# Nanobody edits against a DUF552 domain-containing protein

The target was a DUF552 domain-containing protein from Micromonospora.

Target sequence: MRVSPLEYQTATIDIVEALKQGRVVSIDFSAMQAYEAARLADFCNGLAVISGSWIFRMAENVIVITRES

Starting nanobody, numbered sequentially rather than by an antibody scheme: QVQLVESGGGLVQTGGSLRLSCAASGRTSSIYNMGWFRQAPGKEREFVSSINLRRGITFYANSVKGRFTISRDNAKNTVYLQMNSLKAEDTAVYYCAANPREFTLSALASDYDYWGQGTQVTVSS

Backbone model:
């Protein structure tokens, strides 16, 4: 699943739902304002900790989140 | 306070193999990831591979997948890059890098705090 979000809150909902379904999520932050991208990046880091997910940073504005199991 | 020293570079023919080593010393308990970047003359430094030292999760650039293998020996604080099926375009200075990021493997050089001085790999035809 690939997402290119504009706003933090809708992005968090979509990311969580995709991970619950066992999907690999690719996130491109490049269209977000810097402060919203930073919030979303922090959210993804916290999500990785609690959900057993792993993050691969592919580029400055692109990450991939996948569940470990 | 972390020092990285690369070794194993050299001259090899196309199709050949080399194994690079990177030994870490100093406050090695503060690093979670180690990896390799390379820089050819006239080009920007590019990501090759990285490994998380705690869980062994690996990350590879597409250009090296299937040919290069990163591995770790935590008892020696050392990572290795096994380079097989070498091509002329693999010619570069190879740099070891490390960072303290717990749950992320990064292809961005700016995410790495510690760097070695590099080892030259030259692939001749």
């Amino acid at each position: 699943m690939r997402v290119s979000p504009l706003e933090y809150q809708t992005a968090t909902i979509d990311i969580v739902e995709a991970l619950k379904q066992g999907r690999v999520v690719s996130i491109d932050f490049s269209a977000m304002q810097a402060y919203e991208a930073a919030r979303l990046a922090d959210f993804c880091n916290g999500l990785a900790v609690i959900s057993g997910s792993w993050i691969f940073r592919m580029a400055e504005n692109v990450i991939v989140i996948t569940r470990e199991s | 306070q972390v020092q990285l020293v690369e070794s194993g570079g050299g001259l090899v023919q196309t199709g050949g193999s080399l194994r690079l080593s990177c030994a870490a010393s100093g406050r090695t308990s503060s690093i979670y990831n180690m990896g390799w970047f390379r820089q050819a003359p006239g080009k920007e430094r590019e990501f090759v591979s990285s490994i998380n030292l705690r869980r062994g999760i690996t990350f590879y650039a597409n250009s090296v997948k299937g040919r290069f293998t990163i591995s770790r020996d935590n008892a020696k604080n050392t990572v290795y890059l096994q380079m097989n099926s070498l091509k002329a375009e693999d010619t570069a200075v190879y740099y070891c890098a490390a960072n303290p990021r717990e749950f992320t493997l990064s292809a961005l050089a700016s995410d790495y705090d510690y760097w070695g001085q590099g080892t030259q790999v030259t692939v001749s035809s």

All structures and binding effects described here were computed, and only experiments could confirm them.

## CDR3 along the target's strand

The first trial changed the binder's Leu105 to Phe and Asp111 to Asn. Leu105 had rested on the target's Phe56 and hydrogen-bonded, backbone to backbone, with its Ile55 and Arg57; Asp111 had formed a salt bridge with that arginine. The predicted effect was strongly negative, and no reliable complex emerged. Asn lacks the charge for a salt bridge, and the bulkier Phe may have disturbed the backbone pairing.

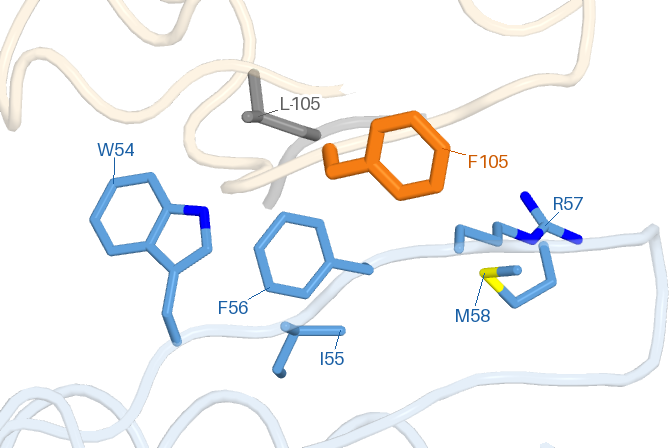
Leu105 to Phe beside target Trp54 through Met58, overlaid on the earlier pose, with the old side chain gray, the new one orange and target residues blue. Here and below, any dashes link polar atoms that lie close in one sampled model; the text counts only contacts that most of the models share.

The second trial paired Leu105 to Phe with Phe103 to Ile. Phe103 had touched Val49 in the target's helix and made a backbone hydrogen bond with its Ile55. This variant underperformed the starting design in silico, and its placement was uncertain. Asp111 was intact, so suspicion fell on the reshaping of residues that paired with the target's strand.

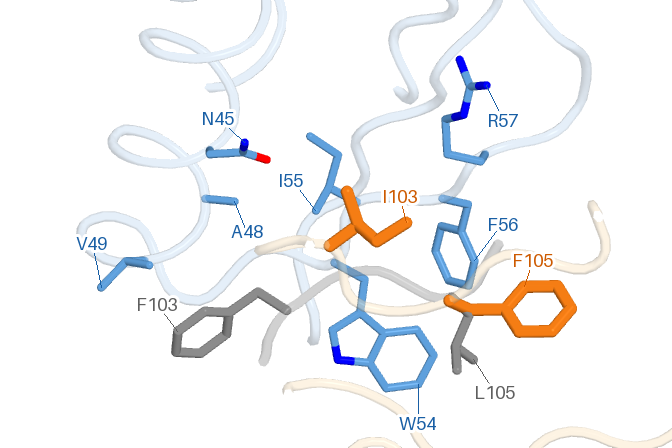
Phe103 to Ile and Leu105 to Phe near target Val49, Ile55 and Phe56.

Next came Ser106 to Gln and Asp111 to Ser. Ser106 had only grazed the target's Arg57, the salt-bridge partner of Asp111. By the model, the variant was much less likely to bind, and the starting design remained the running best. No dependable pose was available to inspect, but removal of the negative charge was again a plausible cause.

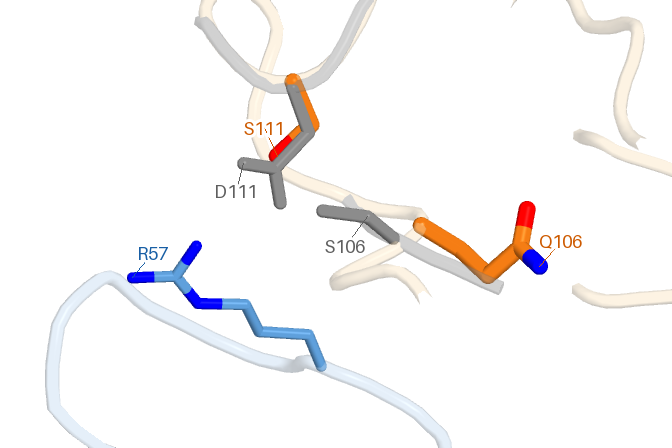
Ser106 to Gln and Asp111 to Ser near target Arg57, overlaid on the earlier pose.

The fourth trial combined Phe103 to His with Leu108 to Val. Phe103 had leaned on the target's Val49, while Leu108 had lain against its Arg57, Ala59 and Glu60. The pair was computed to be highly favorable, and both edits entered the running best. His103 kept the earlier contacts, reached the target's Ala48 and hydrogen-bonded to the backbone of its Ser53; Val108 no longer reached Glu60. A flat ring with polar nitrogens probably suited this junction of helix and strand, although neither edit was tested alone.

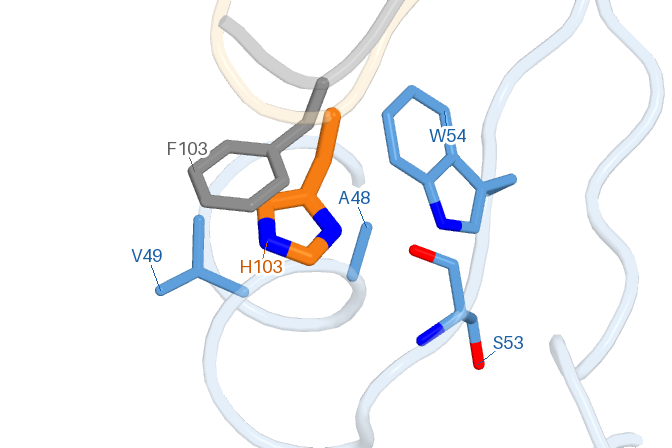
Phe103 to His among target Ala48, Val49, Ser53 and Trp54.

## The surface around the target's Arg57

The fifth trial changed Phe59 to Trp, in CDR2, and Asp111 to Leu. Phe59 had covered the target's Phe56, Arg57 and Met58, and Asp111 had both touched Arg57 and paired with its charge. The variant underperformed the running best by a wide margin in silico. Trp59 kept the same partners, but Leu111 offered no salt bridge, and the binder's Ile57 lost the target's Phe56. The missing charge and the larger ring may both have contributed.

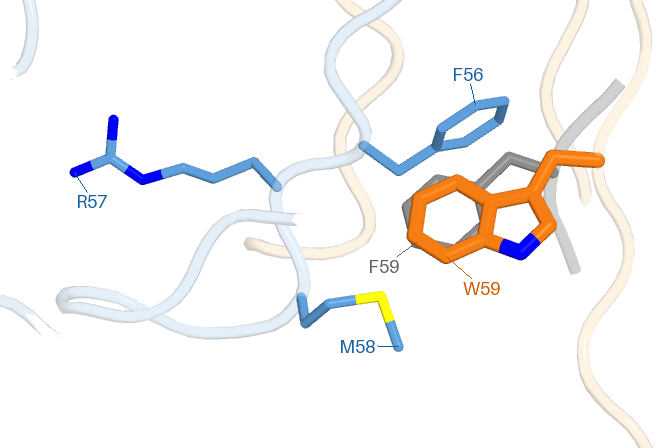
Phe59 to Trp against target Phe56, Arg57 and Met58.

Ala107 to Gln was then tried with Asp111 to Glu. Ala107 had touched the target's Met58 and made a backbone hydrogen bond with Arg57, which Asp111 held by its salt bridge. The predicted effect was large and negative. All these contacts survived, so they did not explain the result. Negative charge at 111 was evidently no guarantee, and either longer side chain may have fitted less comfortably.

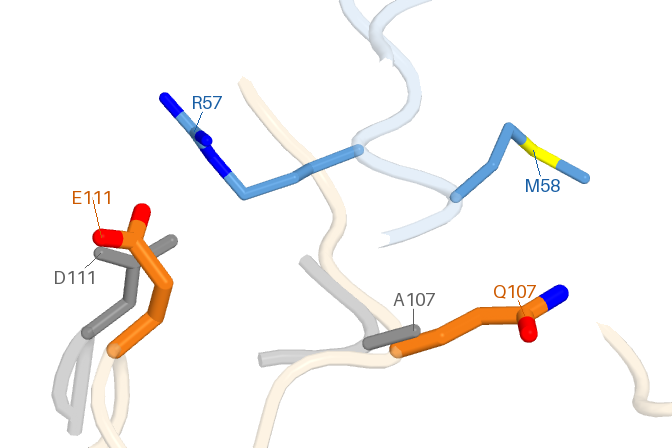
Ala107 to Gln and Asp111 to Glu beside target Arg57 and Met58.

## The junction of helix and strand

The seventh trial made the edits Glu102 to Arg and Thr104 to His. Glu102 had brushed the target's Trp54, and Thr104 had rested on its Ile55. By the model, this design was more likely to bind, and it became the running best. His104 spanned the target's Ile55 and Arg57, and His103 gained contact with its Gly52, whereas Arg102 only skimmed its Val49. Broader coverage of the strand was a reasonable explanation, though the charge reversal at 102 could also have mattered.

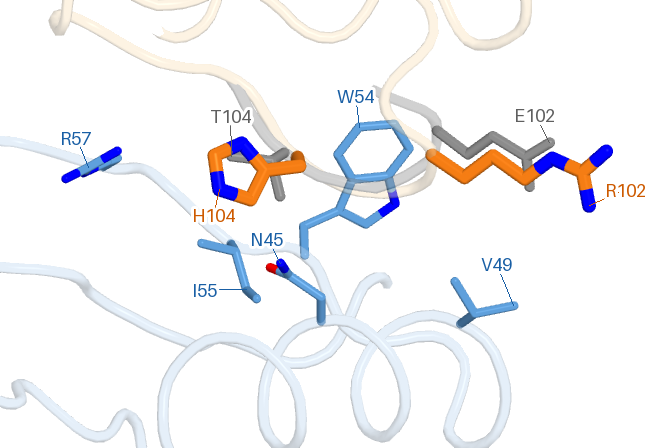
Glu102 to Arg and Thr104 to His near target Val49, Trp54, Ile55 and Arg57.

The following trial changed Arg55 to Phe, in CDR2, and Arg102 to Thr. Arg55 had lain on the target's Trp54 and formed a salt bridge with its Glu68; Arg102 had been marginal to the interface. The combination was computed to be unfavorable. Phe55 still met Trp54 but could not pair with Glu68, and His103 lost the target's Gly52. Arginine probably suited position 55 because it could both cover an aromatic ring and balance an acid.

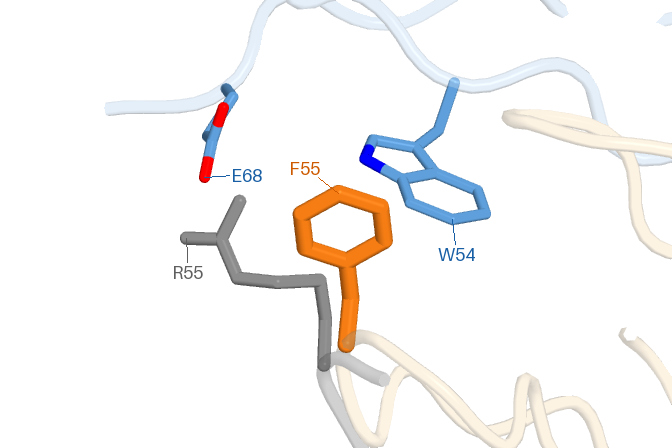
Arg55 to Phe with target Trp54 and Glu68.

In the ninth trial, His103 to Tyr accompanied Val108 to Asp. His103 had nestled among the target's Ala48, Val49, Gly52 and Trp54, hydrogen-bonding to the backbone of Ser53 and Ile55; Val108 had touched its Arg57 and Ala59. The model rated binding far less likely and gave no trustworthy pose. Tyr may have been too long for the histidine's niche, while Asp put a charge on a nonpolar contact near the target's acidic Glu60.

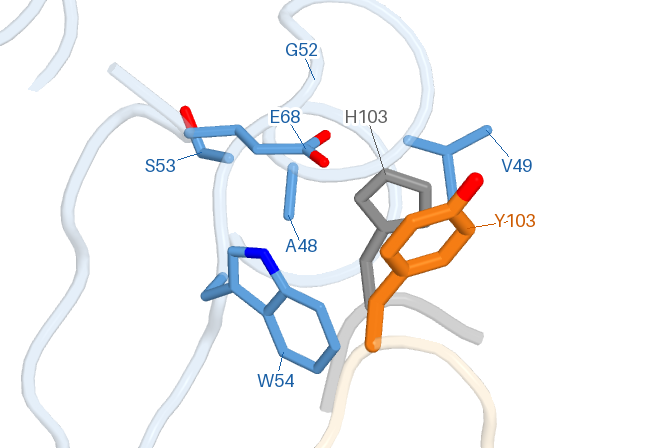
His103 to Tyr near target Ala48, Val49, Gly52, Ser53, Trp54 and Glu68.

His103 to Asp was next combined with Leu105 to Asn, altering the residue beside the target's helix and the one on its Phe56. The variant underperformed severely in silico. Asp103 retained only a glancing contact with the target's Trp54 and none of the hydrogen bonds. Asn105 kept the leucine's contacts, but the binder's Ile57 and Phe59 lost some of theirs. A short, charged side chain probably could not replace the histidine ring.

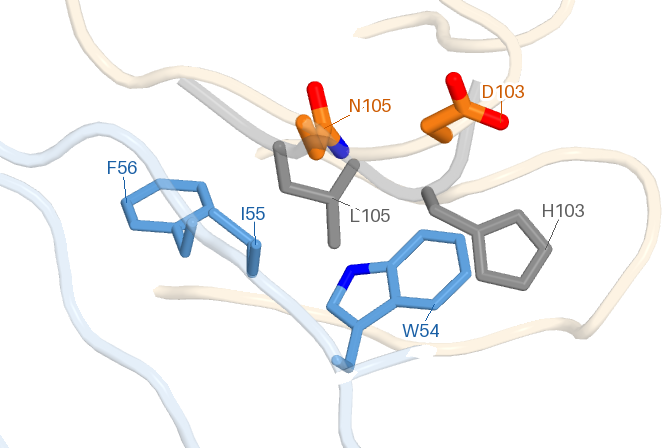
His103 to Asp and Leu105 to Asn near target Trp54, Ile55 and Phe56, with the old binder overlaid on the new pose.

## The target's Phe56 to Glu60 and the interface rim

The eleventh trial changed Arg102 to Asn and Val108 to Gly. Arg102 had lightly touched the target's Val49, and Val108 had sat against its Arg57 and Ala59. The edits were computed to be strongly unfavorable. Asn102 stayed peripheral, and Gly108 made no lasting contact. His104 gained a hydrogen bond to the target's Asn45, but it and Asp111 no longer lay against Arg57, and Ala107 left the target's Met58. Removing the side chain at 108 probably loosened this end of the interface.

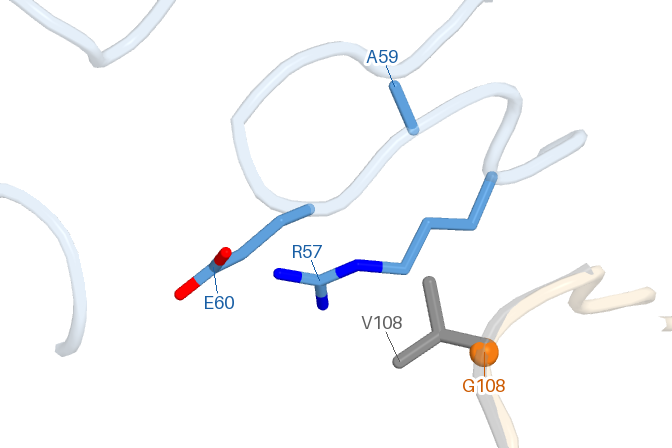
Val108 to Gly beside target Arg57, Ala59 and Glu60.

Phe59 to Ile and Leu105 to Ile followed. Both original residues had pressed on the target's Phe56, with Phe59 also reaching Arg57 and Met58. The predicted effect was negative. Ile105 preserved the leucine's contacts and Val108 gained the target's Glu60, but Ile59 and His104 lost touch with Arg57. Hydrophobicity alone seemed insufficient, perhaps because isoleucine, which branches close to the backbone, matched neither original shape.

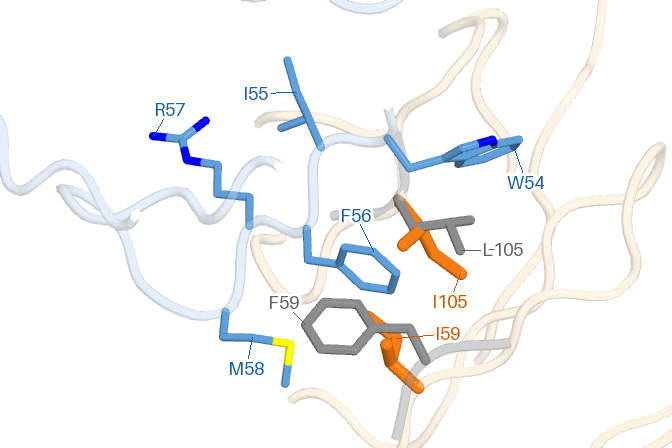
Phe59 to Ile and Leu105 to Ile along target Trp54 through Met58.

The thirteenth trial changed Thr58 to Leu and Arg101 to Asn, two binder residues that had merely brushed the target's Phe56 and Asn45, respectively. By the model, binding became much less likely. Neither replacement kept a steady contact. The binder's Phe47 and Ala107 now met the target's Phe56, while its Ile57 left that ring and its Phe59 lost Arg57 and Met58. This rearrangement suggested an indirect effect on how the loops sat.

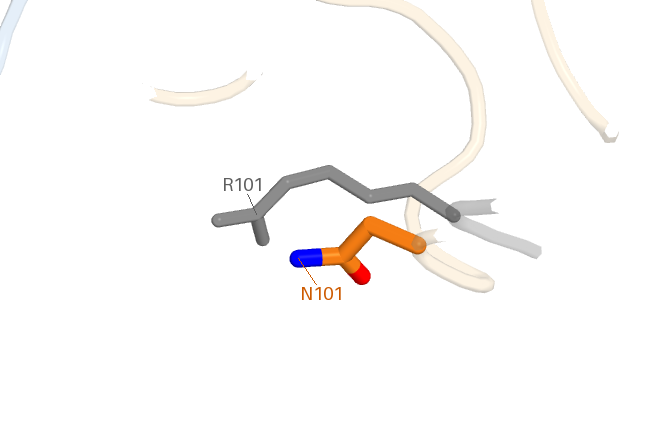
Arg101 to Asn, with the old binder overlaid on the new pose and no target residue near enough to draw.

Phe59 to Leu was then paired with Asp111 to Pro, replacing the ring over the target's Phe56, Arg57 and Met58 and the acid paired with Arg57. The predicted effect was sharply negative, with no credible placement of the binder. Proline removed the charge and may have distorted CDR3, so the share due to Leu59 could not be judged.

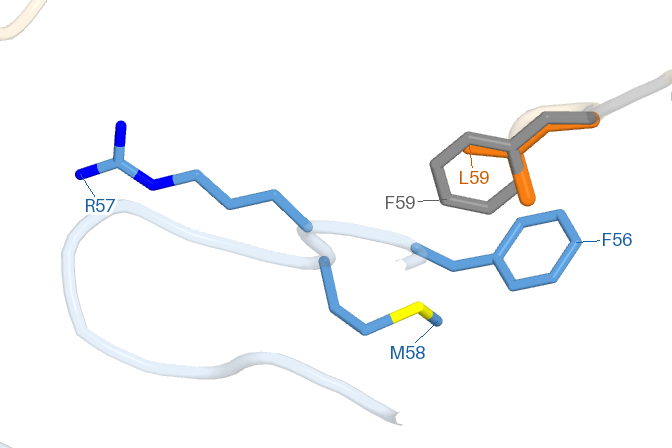
Phe59 to Leu near target Phe56, Arg57 and Met58, overlaid on the earlier pose.

The fifteenth trial made the edits Phe59 to Ser and Arg102 to Lys. Phe59 had spanned the target's Phe56 through Met58, while Arg102 had just reached its Val49. In silico, the variant greatly underperformed the running best. Ser59 retained only Phe56, Lys102 had no persistent contact, and His103 came away from the target's Ala48 and Val49. Losing the ring may have shifted the whole binder, though the lysine could have contributed.

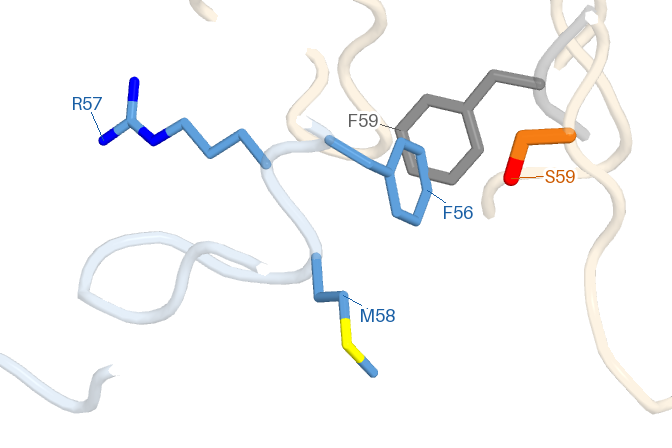
Phe59 to Ser with target Phe56, Arg57 and Met58.

The next trial changed Tyr32 to Asp, in CDR1, and Val108 to Leu. Tyr32 had made no regular contact with the target, and Val108 had touched its Arg57 and Ala59. This design outperformed the running best in silico, and both edits were kept. Asp32 stayed off the interface, while the restored Leu108 reached the target's Glu60 again, although Ala107 left its Met58 and Asp111 kept only the salt bridge to Arg57. Leucine's longer reach may have helped, which would point to His103 as the source of the gain in the fourth trial, but an indirect effect of Asp32 could not be excluded.

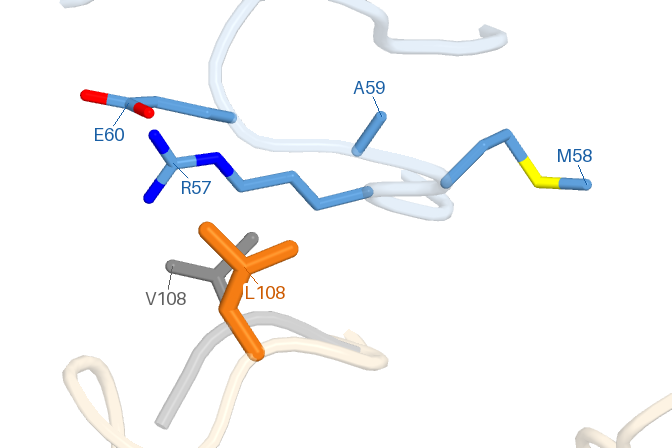
Val108 to Leu beside target Arg57, Met58, Ala59 and Glu60.

## What the predictions favored

The sixteenth trial gave the best design overall. It differed from the start by Tyr32 to Asp, Glu102 to Arg, Phe103 to His and Thr104 to His. By the model, it was far more likely to bind than the starting nanobody, and its interface was predicted with confidence.

Final sequence: QVQLVESGGGLVQTGGSLRLSCAASGRTSSIDNMGWFRQAPGKEREFVSSINLRRGITFYANSVKGRFTISRDNAKNTVYLQMNSLKAEDTAVYYCAANPRRHHLSALASDYDYWGQGTQVTVSS

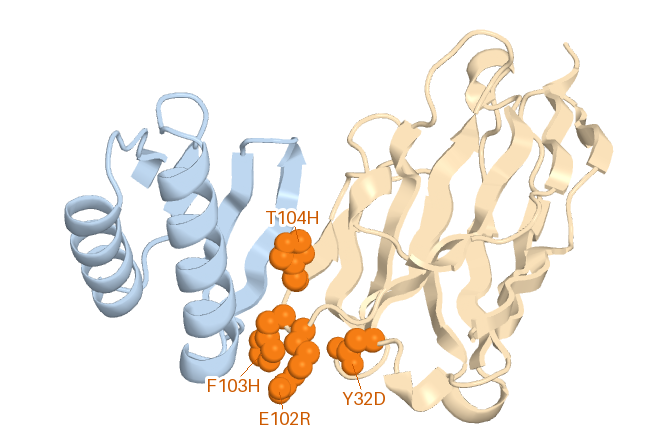
The final complex, with the target pale blue, the binder pale orange and side chains that differ from the start as orange spheres.

The predictions favored a CDR3 that paired its backbone, through positions 103, 105 and 107, with the target's Ile55 and Arg57. The preferred side chains were His103, whose polar ring fitted between helix and strand, Leu105 on the target's Trp54 and Phe56, and a small Ala107. The target's Arg57 was best surrounded by His104, the short acid Asp111 and an aliphatic residue at 108, either Leu or Val. In CDR2, the model favored Phe59 across the target's Phe56 through Met58 and Arg55 between its Trp54 and Glu68, with the binder's Asn52 and Ile57 also resting on Trp54.

Because edits always came in pairs, these preferences remained inferences. The predictions argued against replacing Phe59, Leu105 or Asp111, even with similar residues, against removing the charge at 55, and against Ile, Tyr or Asp at 103 and Gly or Asp at 108. They also favored leaving the binder's Thr58, Arg101 and Arg102 in place, since variants that altered them fared worse despite how little those residues touched the target.